The target is a Dabb family protein from Eubacteriales. The site is a stretch of its beta sheet, with hydrophobic side chains bordered by polar ones, a neighboring loop, and a strand available for backbone pairing.

Target sequence: MMITHVVFFKMKSEALGKTGNENAQELAEKFQKISEKIPGVISTETGHNYNREERFYDMCLNQKFESKEALEKYLVHPLHLKVREFVFQVIDHRIVVDYEFH

Starting minibinder, 93 residues long: SSGGSSSERRRRLRAYVGILLIFKANEKREELEEKRKKGEISEEEAREMEEEIRELMRDAAEILERNGYTEDEHLSVSEEEVREGVKELADYQ

Folding the sequences together gives this model.
Amino acid sequence: MMITHVVFFKMKSEALGKTGNENAQELAEKFQKISEKIPGVISTETGHNYNREERFYDMCLNQKFESKEALEKYLVHPLHLKVREFVFQVIDHRIVVDYEFH
Amino acid sequence: SSGGSSSERRRRLRAYVGILLIFKANEKREELEEKRKKGEISEEEAREMEEEIRELMRDAAEILERNGYTEDEHLSVSEEEVREGVKELADYQ
Repeated sequence: MMITHVVFFKMKSEALGKTGNENAQELAEKFQKISEKIPGVISTETGHNYNREERFYDMCLNQKFESKEALEKYLVHPLHLKVREFVFQVIDHRIVVDYEFH
Repeated sequence: SSGGSSSERRRRLRAYVGILLIFKANEKREELEEKRKKGEISEEEAREMEEEIRELMRDAAEILERNGYTEDEHLSVSEEEVREGVKELADYQ
């Protein structure tokens, strides 16, 4: 069973001397980079919402993993943990959805 | 006679509607990528499909947030459970 891992990020309006949109772009780039290096990631897509009044997120990460084990290894991988440190500095909140598919 | 669990189940089933929209967005993304690979889509048509995908994901996020998935809360289900849950919710009508 493959896994779809979706994270909706709502950014702080400003953090680390950058706007929410700037941090959202940087966060998306960080996820893309580590996804190329960590085994078991089938695909990684990122999207941005610019109309903030009608949306509940600023950046959406949408990933597919080969298995539940692959996702679990990714979440604790040192490269991902580094990105997670950045996440906690720049986001207001997030919604995480994991589901199995074939 | 468990009132709390009824309310929580209904909230979970409403969240499944949001996840179903993620399914639809992912299906549409696959269709778009297939058409691009085959050269069967114009730039304008591709942009329209990308907008449709964004709208589905926006609606999913709204539904999930409104049903209590706004922080580090994780929802882990199967595609089959989601589809069955949405049917259950619709049959409640």

At the start, the binder's first helix lies across target Val6, Phe8, Val97 and Tyr99, and its second covers target Phe8, Phe56, Tyr57 and Ile95. A short binder strand and its flanking loops run alongside target Arg94 to Glu100.

All structures and mutation effects here come from computation, not measurement. Each round mutates the incumbent, meaning the best design so far, and only improvements are carried forward. Residues belong to the binder unless marked as the target's.

S78Y enlarges a loop serine that grazes target Glu100. Is predicted binding up, down or flat? Flat. Tyr78 rests against that glutamate, but the added contact seems to be worth little, and the starting design stays.

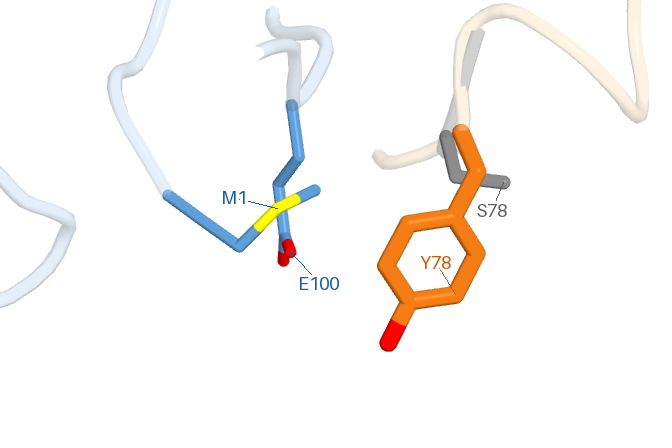
S78Y is shown near target Met1 and Glu100, with the old side chain gray, the new one orange and target residues blue. Each close-up shows one of several predicted models, with close polar atoms joined by dashes; a bond that most other predictions lack is treated as absent in the text.

H74E replaces a strand histidine lying against target Val96. Is it predicted to improve on the incumbent? No, it is roughly equal. Glu74 keeps the valine contact, and its charge appears to be tolerated close to the like charge of target Asp98.

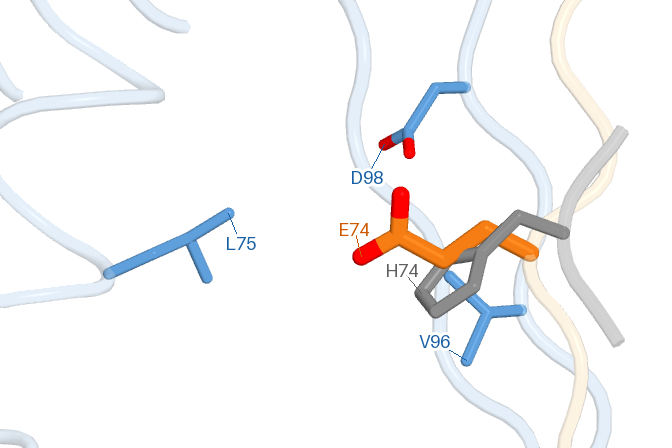
H74E is shown with target Val96 and Asp98.

E71Q neutralizes a loop glutamate whose backbone hydrogen bonds to that of target Arg94. How does it fare in the prediction? It fares better and becomes the incumbent. Gln71 only brushes target Val96, but Glu65, Tyr69 and Ser76 gain contacts with target Ile95, Val97 and Asp98, respectively. The benefit may come from this wider settling, although Leu75 loses a backbone bond.

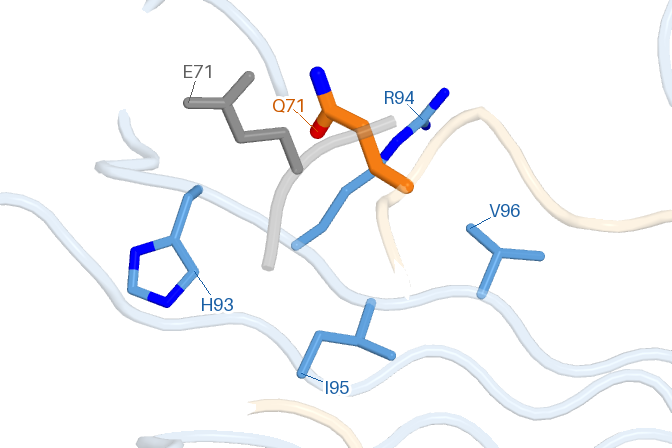
E71Q is shown beside target His93 through Val96.

E65F puts an aromatic ring on the second helix, where glutamate touches target Phe56 and Ile95. Does modelled binding go up, go down or stay flat? It goes down. Phe65 meets target Phe56 and His93, while Tyr69, Ser76 and Glu79 lose their packing. In this design, fitting the ring may cost contacts elsewhere.

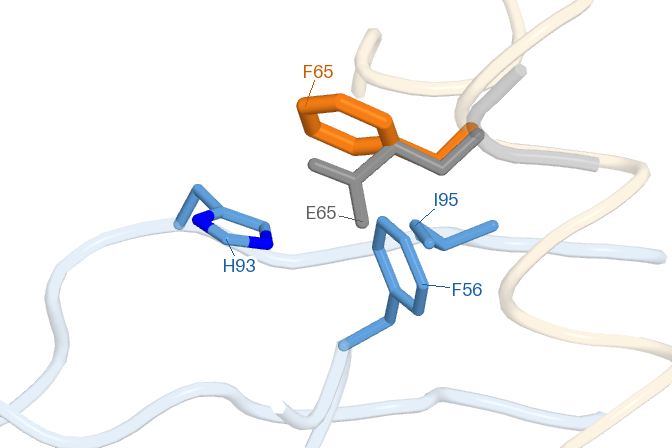
E65F is shown with target Phe56, His93 and Ile95.

F23A+E30L alters the first helix, where Phe23 leans on target Tyr99 and Glu30 forms a salt bridge with target Lys64. Is an improvement expected? No, a large step backward. Ala23 still reaches the tyrosine, but Leu30 hardly meets the lysine and cannot pair with its charge. The lost ring, the lost salt bridge or both could be responsible.

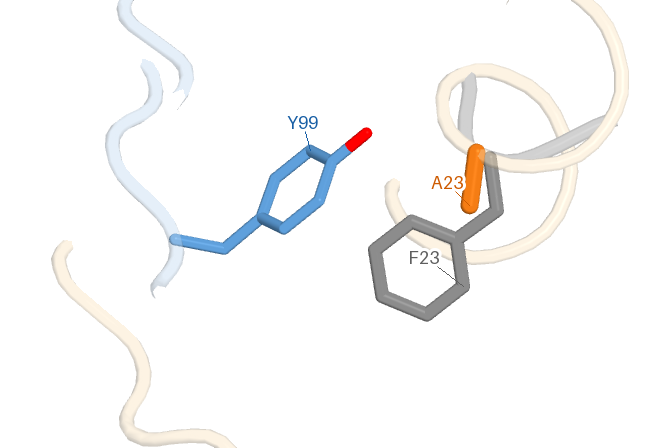
F23A is shown against target Tyr99.

R14M+L75F changes a first-helix arginine with no stable target contact and a strand leucine that skims target Asp98. How is the pair predicted to fare? Better, and both mutations join the incumbent. Met14 makes no lasting contact either, whereas Phe75 lies on target Ile95 and Val97 and forms backbone hydrogen bonds with target Val96 and Asp98. Nearby, Asp72 meets target His93, and both Asp72 and Glu73 bond to the backbone of target Arg94. The ring plausibly anchors the paired strands by covering hydrophobic surface, though neither mutation is tested alone.

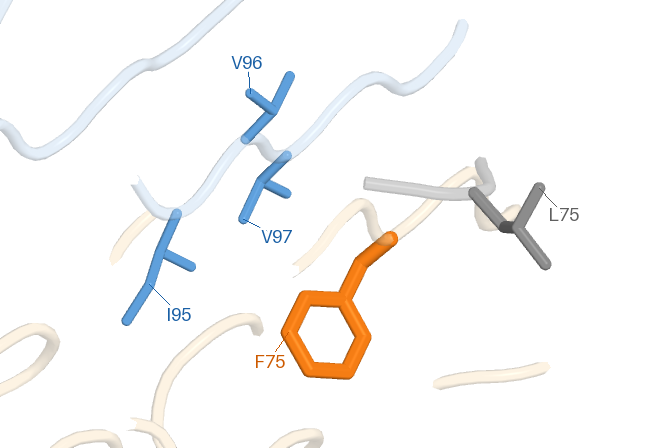
L75F is shown with target Ile95, Val96 and Val97, with the old binder overlaid on the new pose.

Q71P places proline in the loop, where glutamine lightly touches target His93, Arg94 and Ile95. Is computed binding up, down or flat? Sharply down. Pro71 presses on target His93, while Asp72 exchanges its hold on that histidine and the target Arg94 backbone for a salt bridge to the arginine. Proline restricts backbone geometry and may distort the approach to the strand.

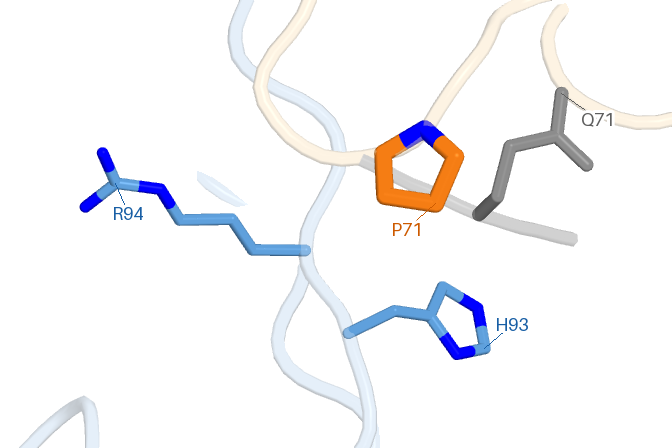
Q71P is shown with target His93 and Arg94.

E33Y+Q71K replaces a first-helix glutamate near the like charge of target Glu45, along with the same loop glutamine. Does the prediction show an improvement? No, a large setback. Tyr33 finds no stable partner, Lys71 lies against target His93, and Asp72 again shifts to a salt bridge with target Arg94. A disturbed loop is a plausible cause, but the two mutations cannot be separated.

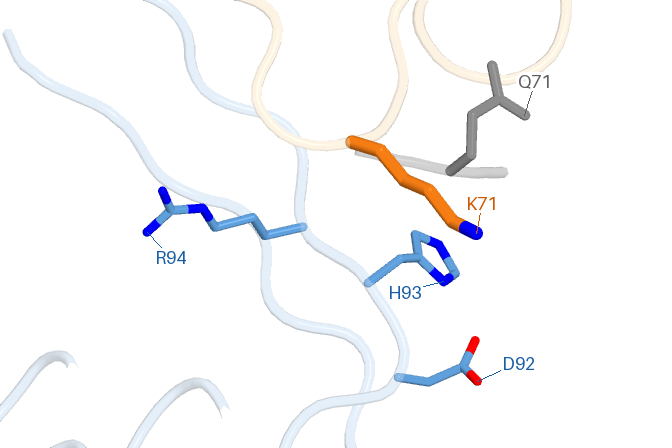
Q71K is shown with target Asp92, His93 and Arg94.

I19Y+E65V changes both helices, where Ile19 touches target Val97 and Glu65 touches target Phe56. How does this variant fare in the model? Far worse. The binder cannot be placed reliably, so there are no new contacts to interpret. Tyrosine might crowd the sheet, and valine tends to suit helices poorly, but both explanations are conjecture.

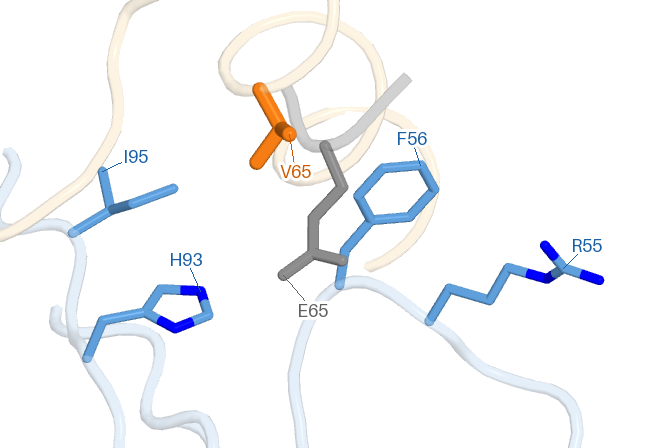
E65V is shown with target Arg55, Phe56, His93 and Ile95.

R58K keeps the positive charge of a second-helix residue resting on target Tyr57. Does expected binding rise, fall or hold? It falls steeply. Lys58 scarcely reaches the tyrosine, Leu64 leaves target Phe8, and Asp72 rearranges again. Arginine's broad, flat tip may offer the aromatic ring a surface that lysine cannot match.

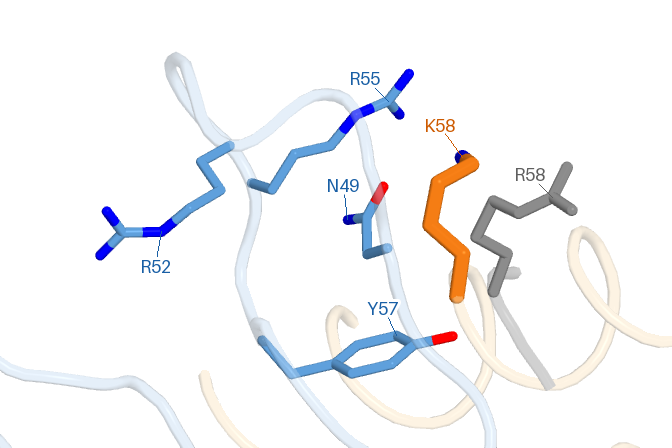
R58K is shown with target Asn49, Arg52, Arg55 and Tyr57.

T70S+Q71S shrinks two loop residues that brush target His93, with Gln71 also skimming target Arg94 and Ile95. Is this a predicted improvement? No, it is about equal. Ser70 gains a hydrogen bond to the histidine involving the backbone, and Ser71 keeps the same faint contacts. Neither larger side chain seems essential here.

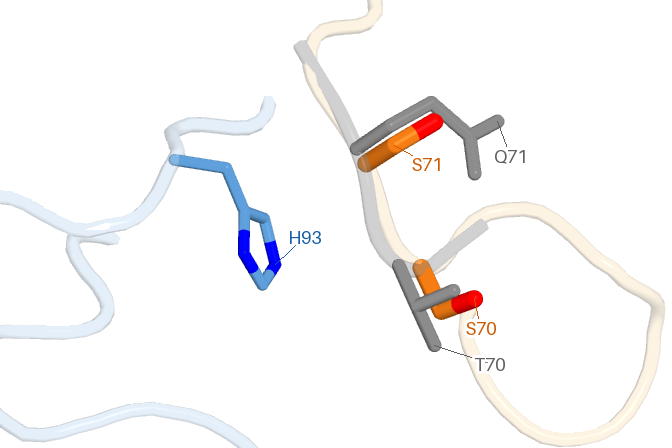
T70S+Q71S is shown beside target His93.

I22M swaps a first-helix isoleucine seated on target Val6, Phe8 and Val97 for a longer, unbranched residue. How is it expected to fare? Far worse. Met22 touches the same residues, but Asn26 trades its hydrogen bonds with target Asn62 and Tyr99 for one with target Lys64. Isoleucine's shape may position the helix so that those polar partners meet.

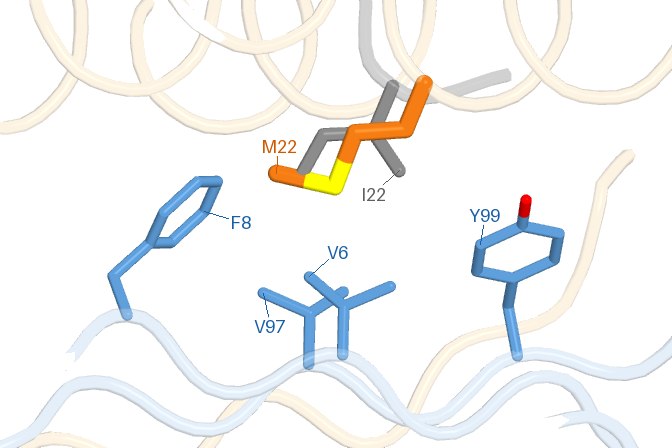
I22M is shown with target Val6, Phe8, Val97 and Tyr99.

Y69E puts a charge in place of a loop tyrosine that grazes target Ile95. Is predicted binding up, down or flat? Down. Glu69 has no lasting target contact, and Glu73 slips off target Ile95, although Glu65 gains contacts. The tyrosine may help shape the loop more than its light touch suggests.

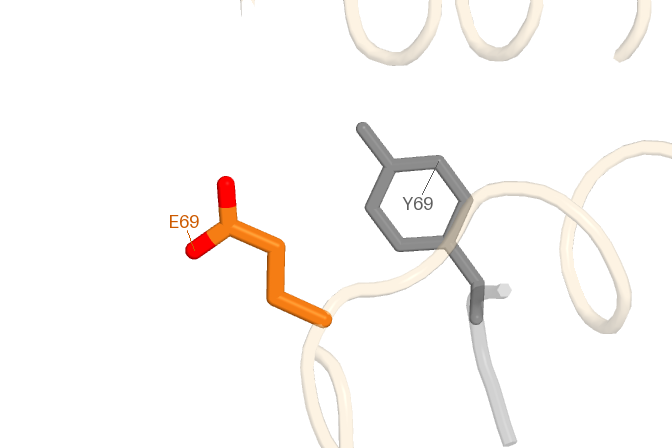
Y69E is shown with the old binder overlaid on the new pose and no target residue near enough to draw.

E65F now enters an incumbent carrying R14M+L75F, in which Glu65 touches target Phe56. Is it computed to be an improvement? Yes, and it is carried forward. Phe65 keeps the same partner, with no contacts lost elsewhere. Packing between aromatic rings may pay off once the binder's strand is better anchored, which would explain why the same mutation hurts in the earlier round.

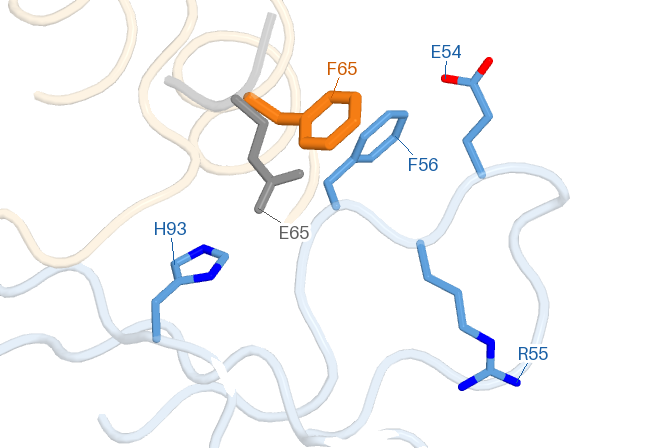
E65F is shown with target Glu54, Arg55, Phe56 and His93.

Q71D brings a short acidic side chain to the loop position that skims target His93, Arg94 and Ile95. How does it fare in the prediction? About equally. Asp71 makes the same light contacts, suggesting that little depends on them, and Arg66 leaves target Phe56 at no evident cost.

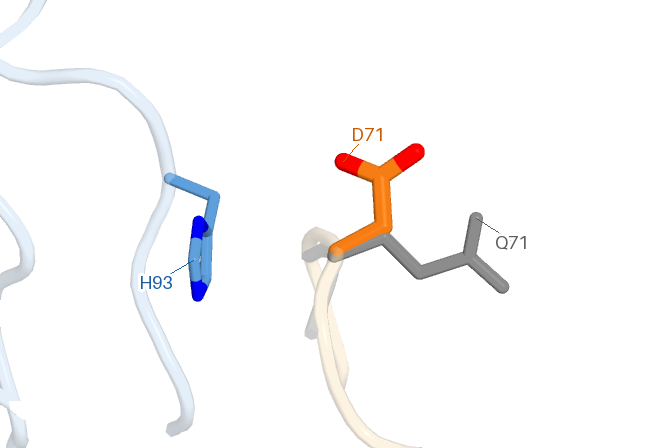
Q71D is shown near target His93.

H74Y replaces the strand histidine, which now touches target Val96 and hydrogen bonds to target Asp98. Is modelled binding up, down or flat? Flat. Tyr74 preserves both interactions and adds packing against the aspartate, while Arg66 loses target Phe56. As with glutamate earlier, the position appears permissive, perhaps because strand pairing relies on the backbone.

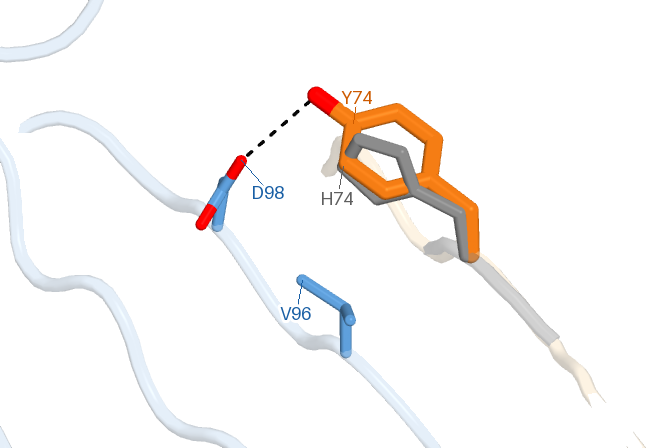
H74Y is shown with target Val96 and Asp98.

A61R+F75Y changes a second-helix alanine nestled against target Phe8 and Tyr57, and the strand phenylalanine covering target Ile95 and Val97. Is an improvement predicted? No, a large step backward, with no dependable placement of the binder. Arginine may be too bulky for the alanine's space, or tyrosine may bury a hydroxyl among hydrophobic groups, but this round cannot tell which.

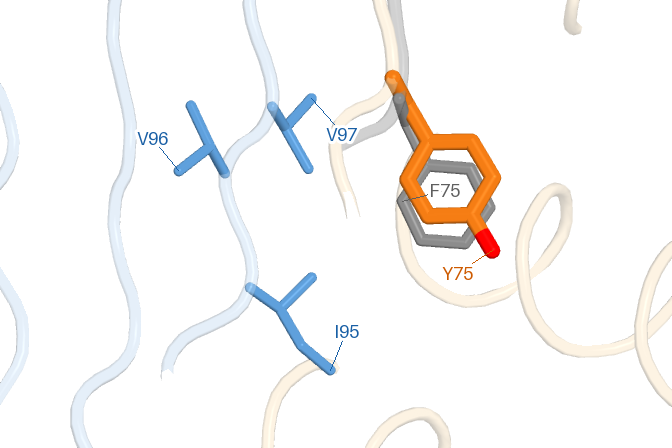
F75Y is shown with target Ile95, Val96 and Val97.

E73Y replaces a strand glutamate that touches target Ile95 and pairs with the backbone of target Arg94 and Val96. How does it fare in the model? About equally. Tyr73 keeps the backbone bonds, though both it and Leu64 lose contact with the isoleucine. The pairing probably matters more here than the side chain.

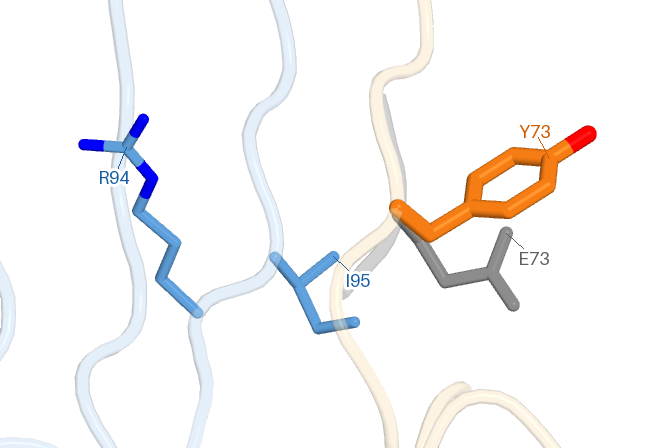
E73Y is shown with target Arg94 and Ile95.

Q71E restores the original glutamate where glutamine brushes target His93, Arg94 and Ile95. Is expected binding up, down or flat? Flat, so Gln71 stays. Glu71 keeps those faint contacts, while Arg66 loses target Phe56. Glutamine's earlier advantage apparently depends on its surroundings, which later mutations have changed.

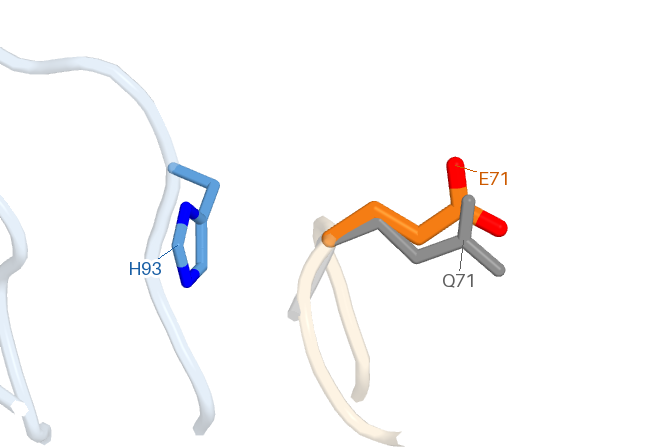
Q71E is shown near target His93.

The best design overall carries R14M+E65F+E71Q+L75F. It is predicted to bind far better than the starting design, and its interface is modelled with confidence.

Final sequence: SSGGSSSERRRRLMAYVGILLIFKANEKREELEEKRKKGEISEEEAREMEEEIRELMRDAAEILFRNGYTQDEHFSVSEEEVREGVKELADYQ

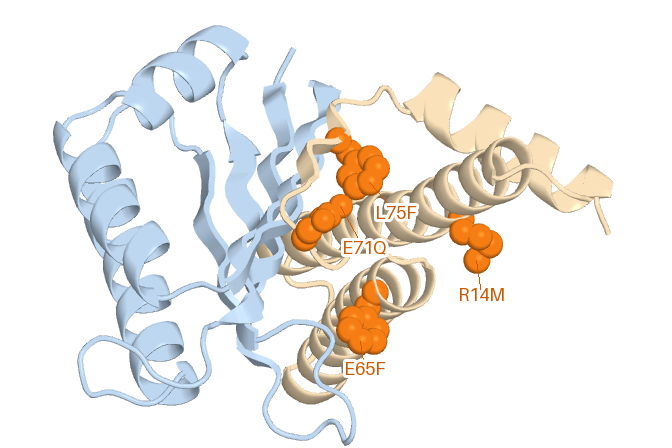
The final complex is shown with the target pale blue, the binder pale orange and the side chains that differ from the start as orange spheres.

For this target, the predictions favor a binder that covers the hydrophobic sheet with two helices and pairs a strand along target Arg94 to Asp98. On that strand they favor phenylalanine at 75, over target Ile95 and Val97, although its benefit is seen only together with Met14. With that pair present, they also favor phenylalanine at 65 against target Phe56.

On the helices, the preferred residues are branched isoleucine at 22, on target Val6, Phe8 and Val97, and arginine at 58, on target Tyr57. Polar contacts border this patch, from Asn26 to target Asn62 and Tyr99, and from Arg29 to target Glu45. Paired mutations suggest, less firmly, keeping an aliphatic residue at 19, an aromatic one at 23, a small one at 61, and an acid at 30 facing target Lys64.

Positions 70, 73, 74 and 78 tolerate the substitutions tried without gaining from them, and 71 accepts serine or an acid in the later designs. The predictions disfavor proline at 71, glutamate in place of Tyr69, and changes that pull Asp72 away from target His93. They also warn against assuming that a similar residue is a safe one, since methionine at 22 and lysine at 58 keep the general chemistry yet greatly weaken predicted binding.